Antibody variants against the DNA/RNA-binding protein Alba

The target was the DNA/RNA-binding protein Alba: MAEETTEKGTAKEKRRNDENTIFVGNKPPMSYVLAIVTQFNTSGSDEVVIKARGRAISRAVDAAEITRNRFVTDADVKNINISTESMTNEEGRTSNVSSIEICLTTKKKGK

The starting antibody Fv had a heavy chain (HC) and a light chain (LC), each numbered sequentially: VH: EVTLKESGPALVKPTQTLTLTCTFSEFSLSDYNIGVGWIRQPPGKALEWLANIDWDDKKYYNPSLKNRLTISKDTSKNQVVLTMTNMDPVDTATYYCARKEDYEFDVWGQGTMVTVSS VL: DIQMTQSPSSLSASVGDRVTITCLASEDIFKVLAWYQQKPGKAPKLLIYAASTLESGVPSRFSGSGSGTDYTLTISSLQPEDFATYYCQQGFYLSITFGGGTKVEIK

The two are predicted to dock like this:
């Protein structure tokens, strides 16, 4: 890892997580709704992808639905994908977990 | 019930390398949006972020200290290690490890005081 | 780096008072702002994240507000256990920065 992300830590450097992807963790759904809305407003993209694993899947669906019904009312679900991901647990073992990917898109972005 | 605990030397001589270990329980660094970070606080002074390592293996360092810091993880041992080279008396501080969820530190260790003195 | 300027650096207030602490960011941080409480000899404790969301278990007398560069922590009715130093922290940019702290002393 010769390149550290901190060498780009200038005042204008935005967070460098996946640019269009919101990963749903353990916070209440409204935290992720705010993250999704912010991503639409700051990225200039007409798409936001919402990802979740295991127990967080229901929360991701809630966040997507709250977003498109109340906050970004011109957004629609473009697609939903389900898959299996491997993850390492607290004990260092790798196990499989279900995951979901929800793509939201704003309908009127034709520039 | 999430806990983190810092371990390492209480006294370090100038120019030596400090190695701190954070041992944590009741969460995994494989969980989305989870990371572990290090923050220090000189006596009577403000908090200063040093580094964090996130669930996606990305590492972030304070730009003013980046040449002196290395962070790594061992998920199988639930440990994160911080190494800081060329210690100086101005680095005397309490060093905390903390769980990062998204953009903030929601659970903190108790801290370990490191004194840098000849 | 993003500079976080807290004011005041210290204040004295009586139990029951409304206390307001401000945090100014040198650039827009898009509400990615947290508030911490730290009592002497103890680790910081997260109070508020995302500018206005209370962390679980935090008393409702604490509230956060703000947007853009200007953020505020308010304690609506100061209690004896609220004697502490308070820090803001931005997390929007790659480099995380804390404010300088505000020490709240009870008269």

No experiment stands behind the structures and binding outcomes described here; all are computed predictions.

Round 1. LC V32Y put a tyrosine in CDR-L1 in place of a valine that had no consistent contact with the target. With this mutation, affinity was predicted to increase, and the variant became the best design so far. LC Tyr32 lay against target Arg15 and Thr38, while the binding pose shifted and HC Thr75 lost touch with target Thr88. The larger ring probably reached a surface that valine could not.

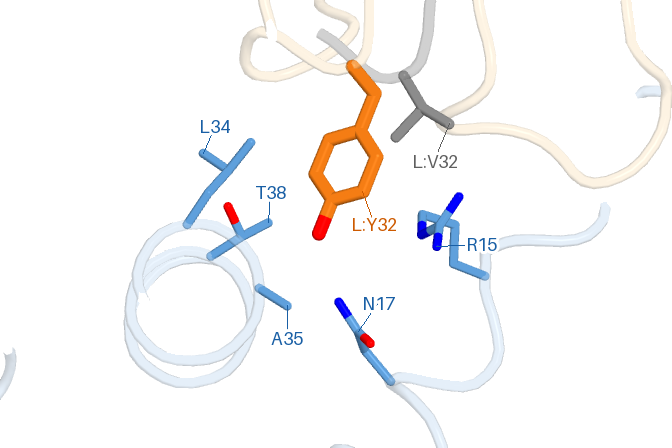
LC V32Y is shown near target Arg15, Leu34 and Thr38, with the old side chain gray, the new one orange and target residues blue. Throughout, dashed lines are the polar contacts of just the one model drawn; the description keeps to bonds found in a majority of the models.

Round 2. HC Y60R changed a CDR-H2 tyrosine that only grazed target Glu13. Predicted affinity was greatly diminished versus the best design so far, and the tyrosine stayed. The variant could not be placed reliably on the target. So slight a contact does not explain the loss, though the ring may have supported its loop, or the added positive charge may have suited this basic target poorly.

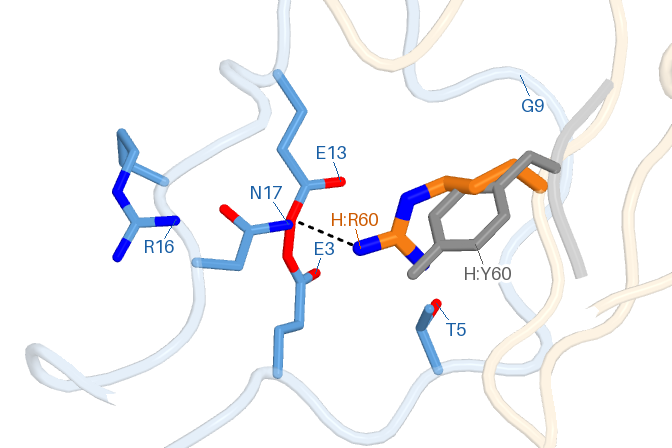
HC Y60R is shown with target Glu13, Arg16 and Asn17.

Round 3. HC D54A removed a CDR-H2 carboxylate that made no lasting contact with the target. The prediction placed this variant far below the best design so far, and it was set aside. No dependable pose emerged, and direct contacts offer no explanation. The aspartate might have helped to shape the loop or attracted the target's positive charges from a distance.

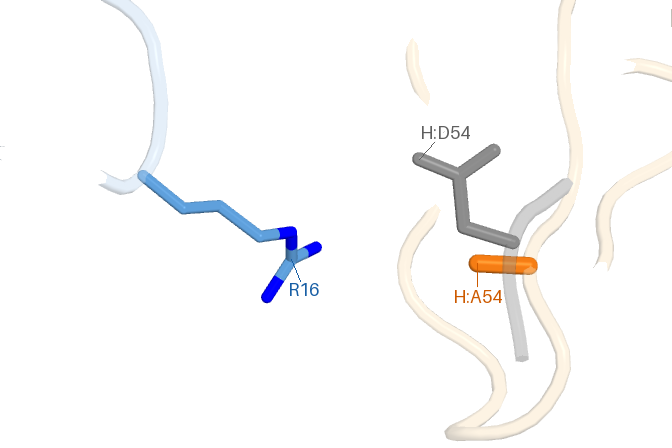
HC D54A is overlaid on the earlier design's pose beside target Arg16.

Round 4. HC Y32R, LC F92K and LC Y93R were made together. In CDR-H1, HC Tyr32 had rested against target Phe23, Lys51, Ala52 and Arg53. In CDR-L3, LC Phe92 had touched target Arg15 and shared a backbone hydrogen bond with it, and LC Tyr93 had contacted target Lys12 and Lys14. This variant was expected to bind much worse and was dropped. Its position on the target was uncertain. Trading rings for positive charges beside lysines and arginines plausibly cost packing and added repulsion, but no single mutation could be blamed.

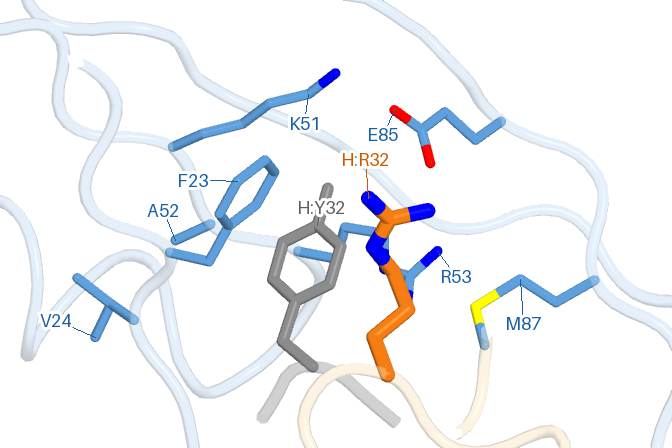
HC Y32R is overlaid on the earlier design's pose with target Phe23, Lys51, Ala52 and Arg53.

Round 5. HC S28I replaced a CDR-H1 serine that by then had no stable target contact. Its predicted effect was to improve binding, and the variant became the best design so far. HC Ile28 packed against target Asn89 and Glu90. Even polar residues offer carbon surfaces, and the larger, branched side chain probably made use of them.

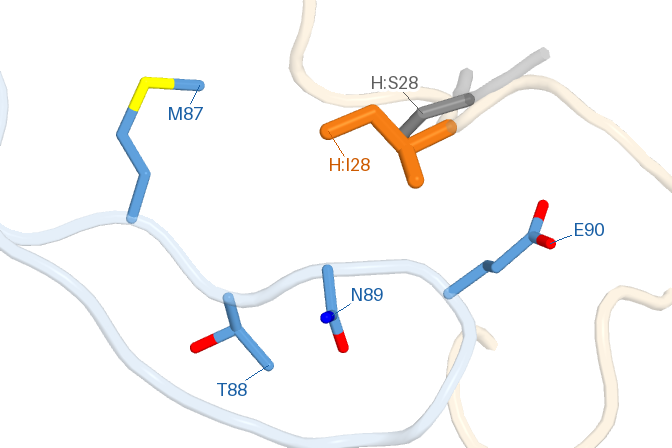
HC S28I is shown with target Met87, Thr88, Asn89 and Glu90.

Round 6. HC Y103W enlarged a CDR-H3 ring that leaned on target Arg16. With tryptophan there, affinity was predicted to fall sharply, so tyrosine was kept. The modelling found no convincing arrangement of the complex. The indole may have been too bulky for the space, or the tyrosine hydroxyl may have mattered, since aromatic residues are not always interchangeable.

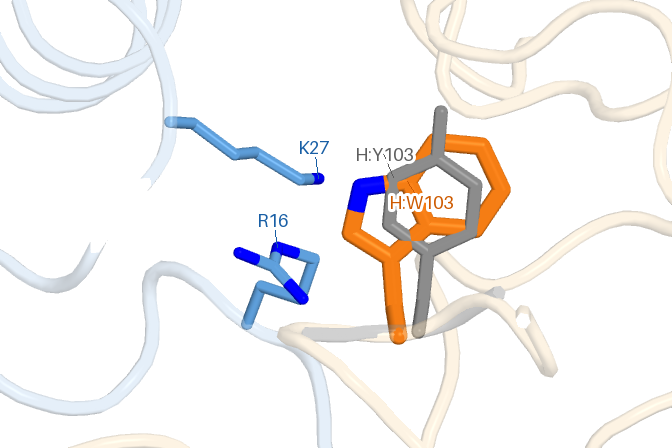
HC Y103W is overlaid on the earlier design's pose with target Arg16 and Lys27.

Round 7. LC S95F changed a CDR-L3 serine that touched target Ala11. Computed affinity stayed about that of the best design so far, and the mutation was not adopted. LC Phe95 also touched target Ala11, while HC Glu101 lost its packing against target Lys27. The ring found no new partner, which may be why its extra bulk brought no gain.

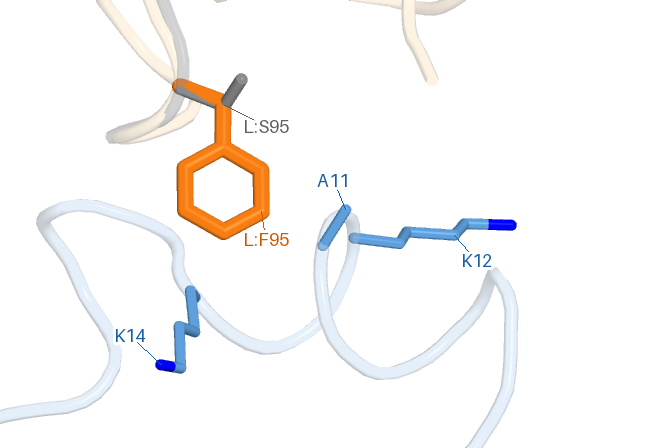
LC S95F is shown with target Ala11, Lys12 and Lys14.

Round 8. HC Y61F removed the hydroxyl from a CDR-H2 tyrosine that just brushed target Ala11. The prediction put it roughly level with the best design so far, which stayed unchanged. HC Phe61 had no persistent target contact, suggesting that the hydroxyl had contributed little at this edge of the interface.

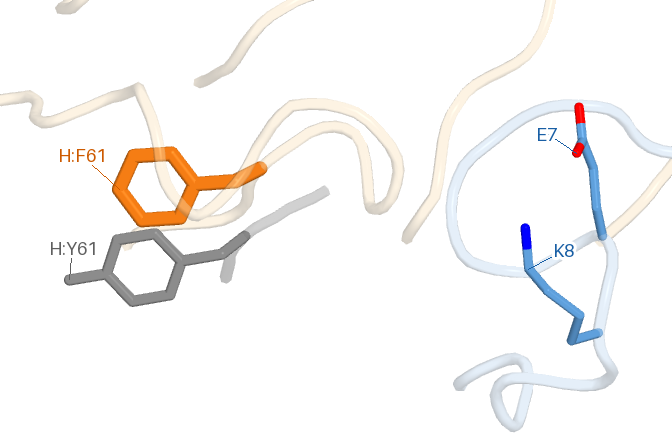
HC Y61F is shown with target Glu7 and Lys8.

Round 9. HC Y32S shrank the CDR-H1 tyrosine that covered target Phe23, Val24, Lys51, Ala52 and Arg53 and hydrogen-bonded to that arginine. The serine variant was predicted to bind far worse and was discarded. It had no well-defined pose. Serine kept a hydroxyl but presumably lacked the reach and surface to span these target strands.

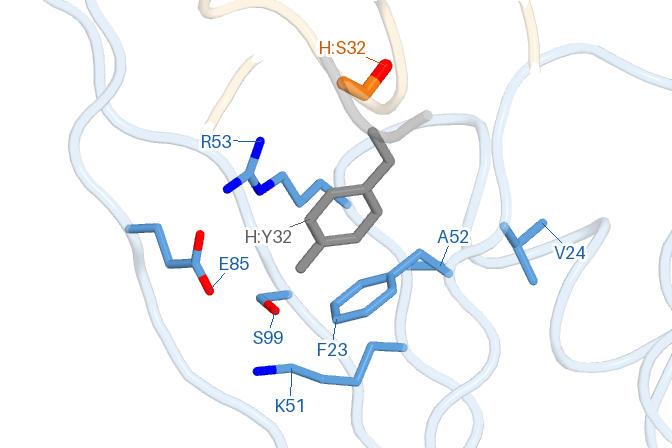
HC Y32S is overlaid on the earlier design's pose with target Phe23, Val24, Lys51 and Arg53.

Round 10. LC Y93V replaced the CDR-L3 tyrosine that now lay against target Arg15. The effect was a large reduction in predicted binding, and the mutation was rejected. No trustworthy complex was obtained. A short, branched side chain probably could not match the broad face that a ring offers to arginine.

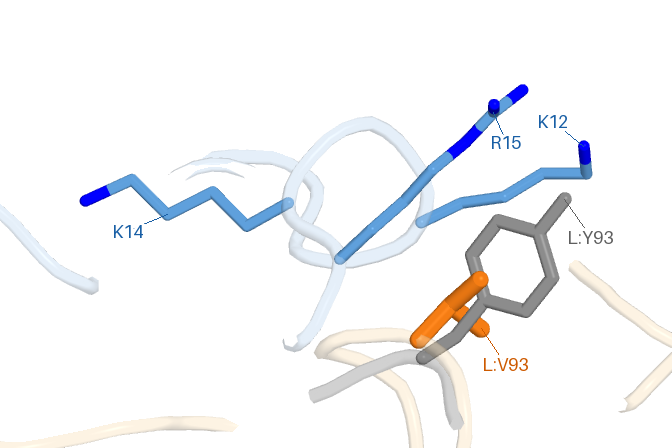
LC Y93V is overlaid on the earlier design's pose with target Lys12, Lys14 and Arg15.

Round 11. HC D102R reversed the charge of a CDR-H3 aspartate that packed against target Lys27 and formed a salt bridge with it. After this reversal, affinity was expected to drop steeply, so the aspartate remained. The variant's placement was unresolved. Arginine likely turned an attraction to the lysine into repulsion, and its greater size may have added to the problem.

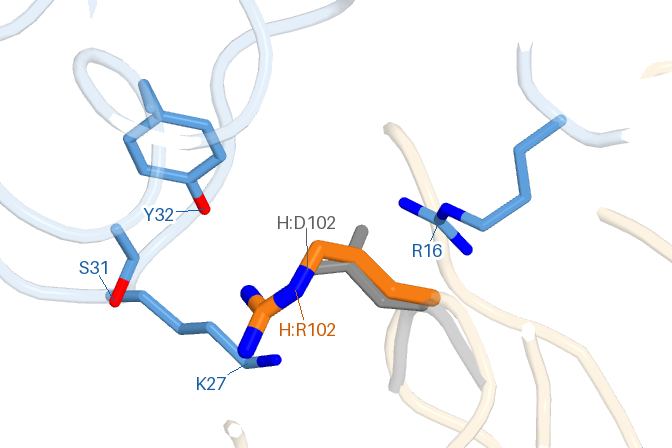
HC D102R is overlaid on the earlier design's pose with target Arg16, Lys27 and Ser31.

Round 12. LC Y93S put a small polar residue in place of the tyrosine resting on target Arg15. Predicted affinity was much diminished versus the best design so far, and the variant was left behind. As with valine, no reliable pose was found. Neither small side chain could stand in for tyrosine, which pointed to the missing ring as the likely cause.

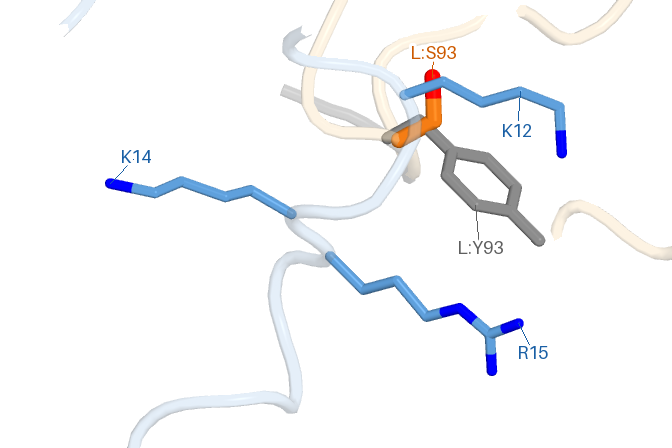
LC Y93S is overlaid on the earlier design's pose with target Lys12, Lys14 and Arg15.

Round 13. LC F30Y added a hydroxyl to the CDR-L1 ring that sat on target helix residues Thr38 and Thr42. The calculation placed it about level with the best design so far, and phenylalanine was retained in this round. LC Tyr30 touched the same threonines, so the shared ring apparently did the work.

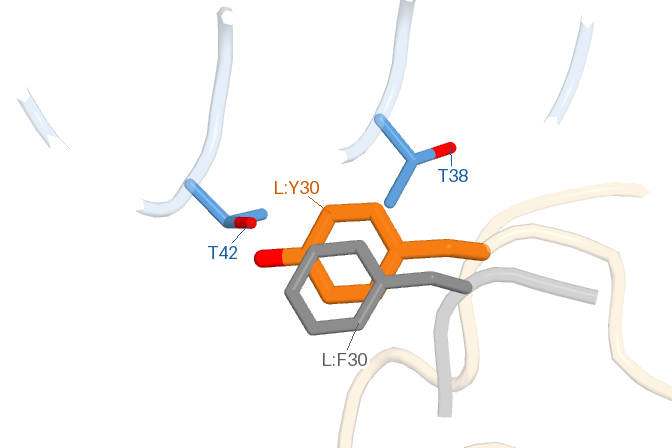
LC F30Y is shown with target Thr38 and Thr42.

Round 14. LC Y32D replaced the tyrosine introduced in round 1, which at this stage contacted target Arg16. This variant was predicted to bind much worse and was not kept. LC Asp32 formed a salt bridge with target Arg15, the pose shifted, and HC Glu101 gained a hydrogen bond to the backbone of target Asn26. However, HC Lys58 lost its salt bridge to target Glu19, LC Phe30 left target Thr38, and LC Phe92 lost its backbone hydrogen bond to target Arg16. The new charge pair seemingly could not make up for the missing ring and the disturbed contacts.

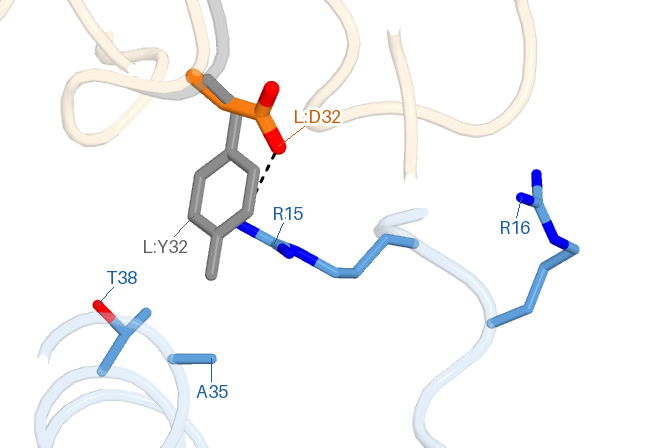
LC Y32D is shown with target Arg15, Arg16, Ala35 and Thr38.

Round 15. LC Y93E put an acid where tyrosine had packed against target Arg15. Its effect was to reduce modelled binding greatly, and tyrosine stayed. LC Glu93 formed a salt bridge with target Lys14, and HC Asp102 gained one with target Arg15. LC Tyr32 moved from target Arg16 to Arg15, LC Phe92 traded its backbone bond with target Arg16 for packing on target Lys14, and the bridge from HC Lys58 to target Glu19 disappeared. Taken with valine and serine, this suggested that the position needed a ring more than a complementary charge.

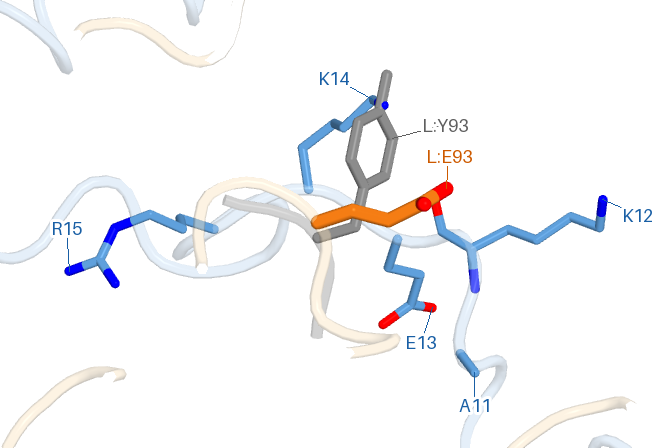
LC Y93E is shown with target Lys12, Glu13, Lys14 and Arg15.

Round 16. HC E104D, LC F30Y and LC L94R were combined. HC Glu104 in CDR-H3 had formed a salt bridge with target Lys27, and LC Phe30 had touched target Thr38 and Thr42. LC Leu94 in CDR-L3 had lain along target Lys14, Arg15 and Arg16, with a backbone hydrogen bond to that lysine. With these mutations, affinity was predicted to increase, and all three entered the best design so far. HC Asp104 and LC Tyr30 kept their predecessors' contacts, and HC Glu101 gained a hydrogen bond to the backbone of target Asn26. LC Arg94 met target Glu13 through packing, a salt bridge and a backbone hydrogen bond, and also touched the like-charged target Arg16. The new charge pair or the shorter acid may have helped, but neither mutation was made alone here.

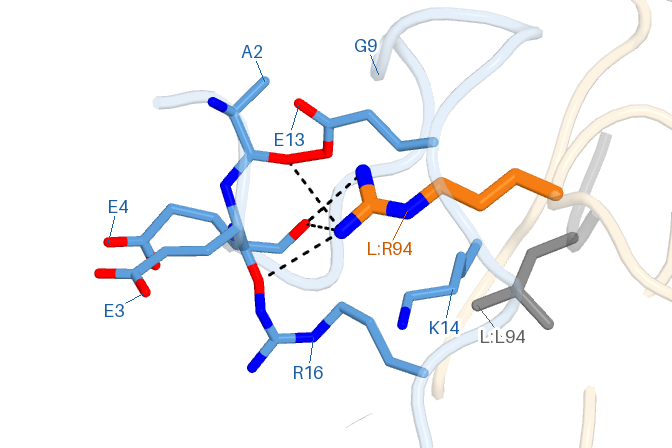
LC L94R is shown with target Glu13, Lys14 and Arg16.

Round 17. HC Y32Q changed the tyrosine that still covered target Phe23, Val24, Lys51, Ala52 and Arg53 and hydrogen-bonded to the arginine. Predicted affinity was diminished versus the best design so far, so tyrosine was retained. HC Gln32 touched target Phe23 and hydrogen-bonded to the backbone of target Val24 and Lys51. Glutamine probably filled part of the site, which would fit a milder loss than serine caused, but it did not reproduce the ring's broad packing.

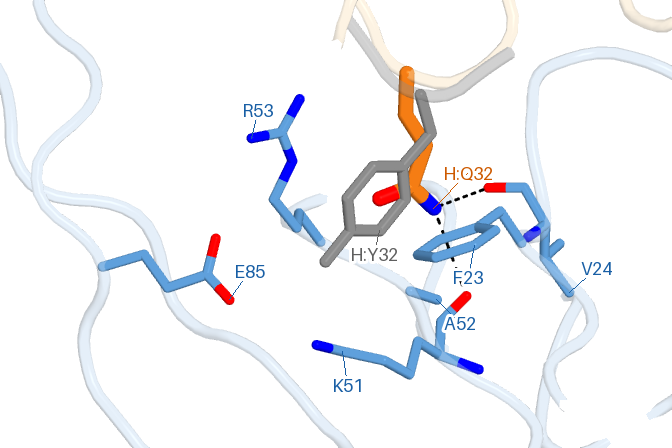
HC Y32Q is shown with target Phe23, Val24, Lys51 and Arg53.

Round 18. LC R94V replaced the arginine that paired with target Glu13 and lay beside target Arg16. It did essentially nothing to predicted binding, and arginine was kept. LC Val94 packed against target Lys14 and shared a backbone hydrogen bond with it. The salt bridge therefore seemed dispensable, perhaps because repulsion from target Arg16 had offset it, which argued against crediting arginine alone for round 16.

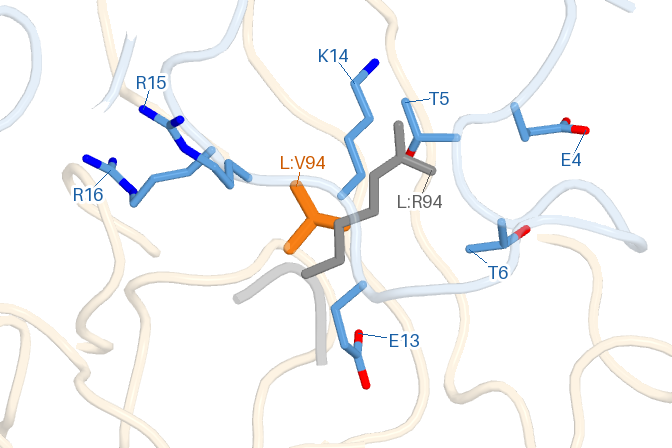
LC R94V is shown with target Glu13, Lys14, Arg15 and Arg16.

The best design overall came from round 16 and carried HC S28I and E104D with LC F30Y, V32Y and L94R. It was predicted to bind far better than the start, and its interface was modelled with confidence.

Its sequence was: VH: EVTLKESGPALVKPTQTLTLTCTFSEFILSDYNIGVGWIRQPPGKALEWLANIDWDDKKYYNPSLKNRLTISKDTSKNQVVLTMTNMDPVDTATYYCARKEDYDFDVWGQGTMVTVSS VL: DIQMTQSPSSLSASVGDRVTITCLASEDIYKYLAWYQQKPGKAPKLLIYAASTLESGVPSRFSGSGSGTDYTLTISSLQPEDFATYYCQQGFYRSITFGGGTKVEIK

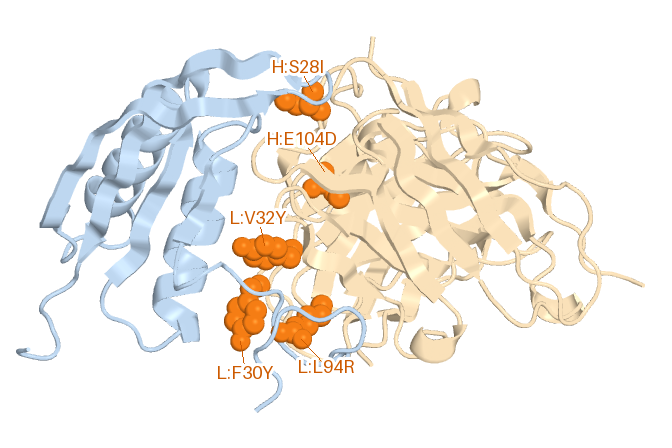
The whole final complex is shown with the target pale blue, the binder pale orange and the side chains that differ from the start as orange spheres.

Against Alba, the predictions favored aromatic side chains at several separate sites. Tyrosine was preferred at HC 32, across the target strands bearing Phe23 and Lys51 to Arg53, and at LC 93, along the basic target loop from Lys12 to Arg16. It was also preferred at LC 32, which finally lay against target Leu34 and Thr38, and it outperformed tryptophan at HC 103. Either phenylalanine or tyrosine served at LC 30, against target Thr38 and Thr42. Beyond the rings, the predictions favored isoleucine at HC 28 beside target Glu90, and an acidic CDR-H3 near target Lys27. LC 94 accepted arginine or valine, each with a backbone hydrogen bond to the target, while LC 95 and HC 61 tolerated phenylalanine without benefit.

The predictions argued against shrinking the key tyrosines, against reversing the charge of HC Asp102, and against exchanging LC Tyr32 or LC Tyr93 for an acid, even when a salt bridge resulted. They also favored keeping HC Asp54 and HC Tyr60, where having little direct contact with the target did not make a residue safe to change.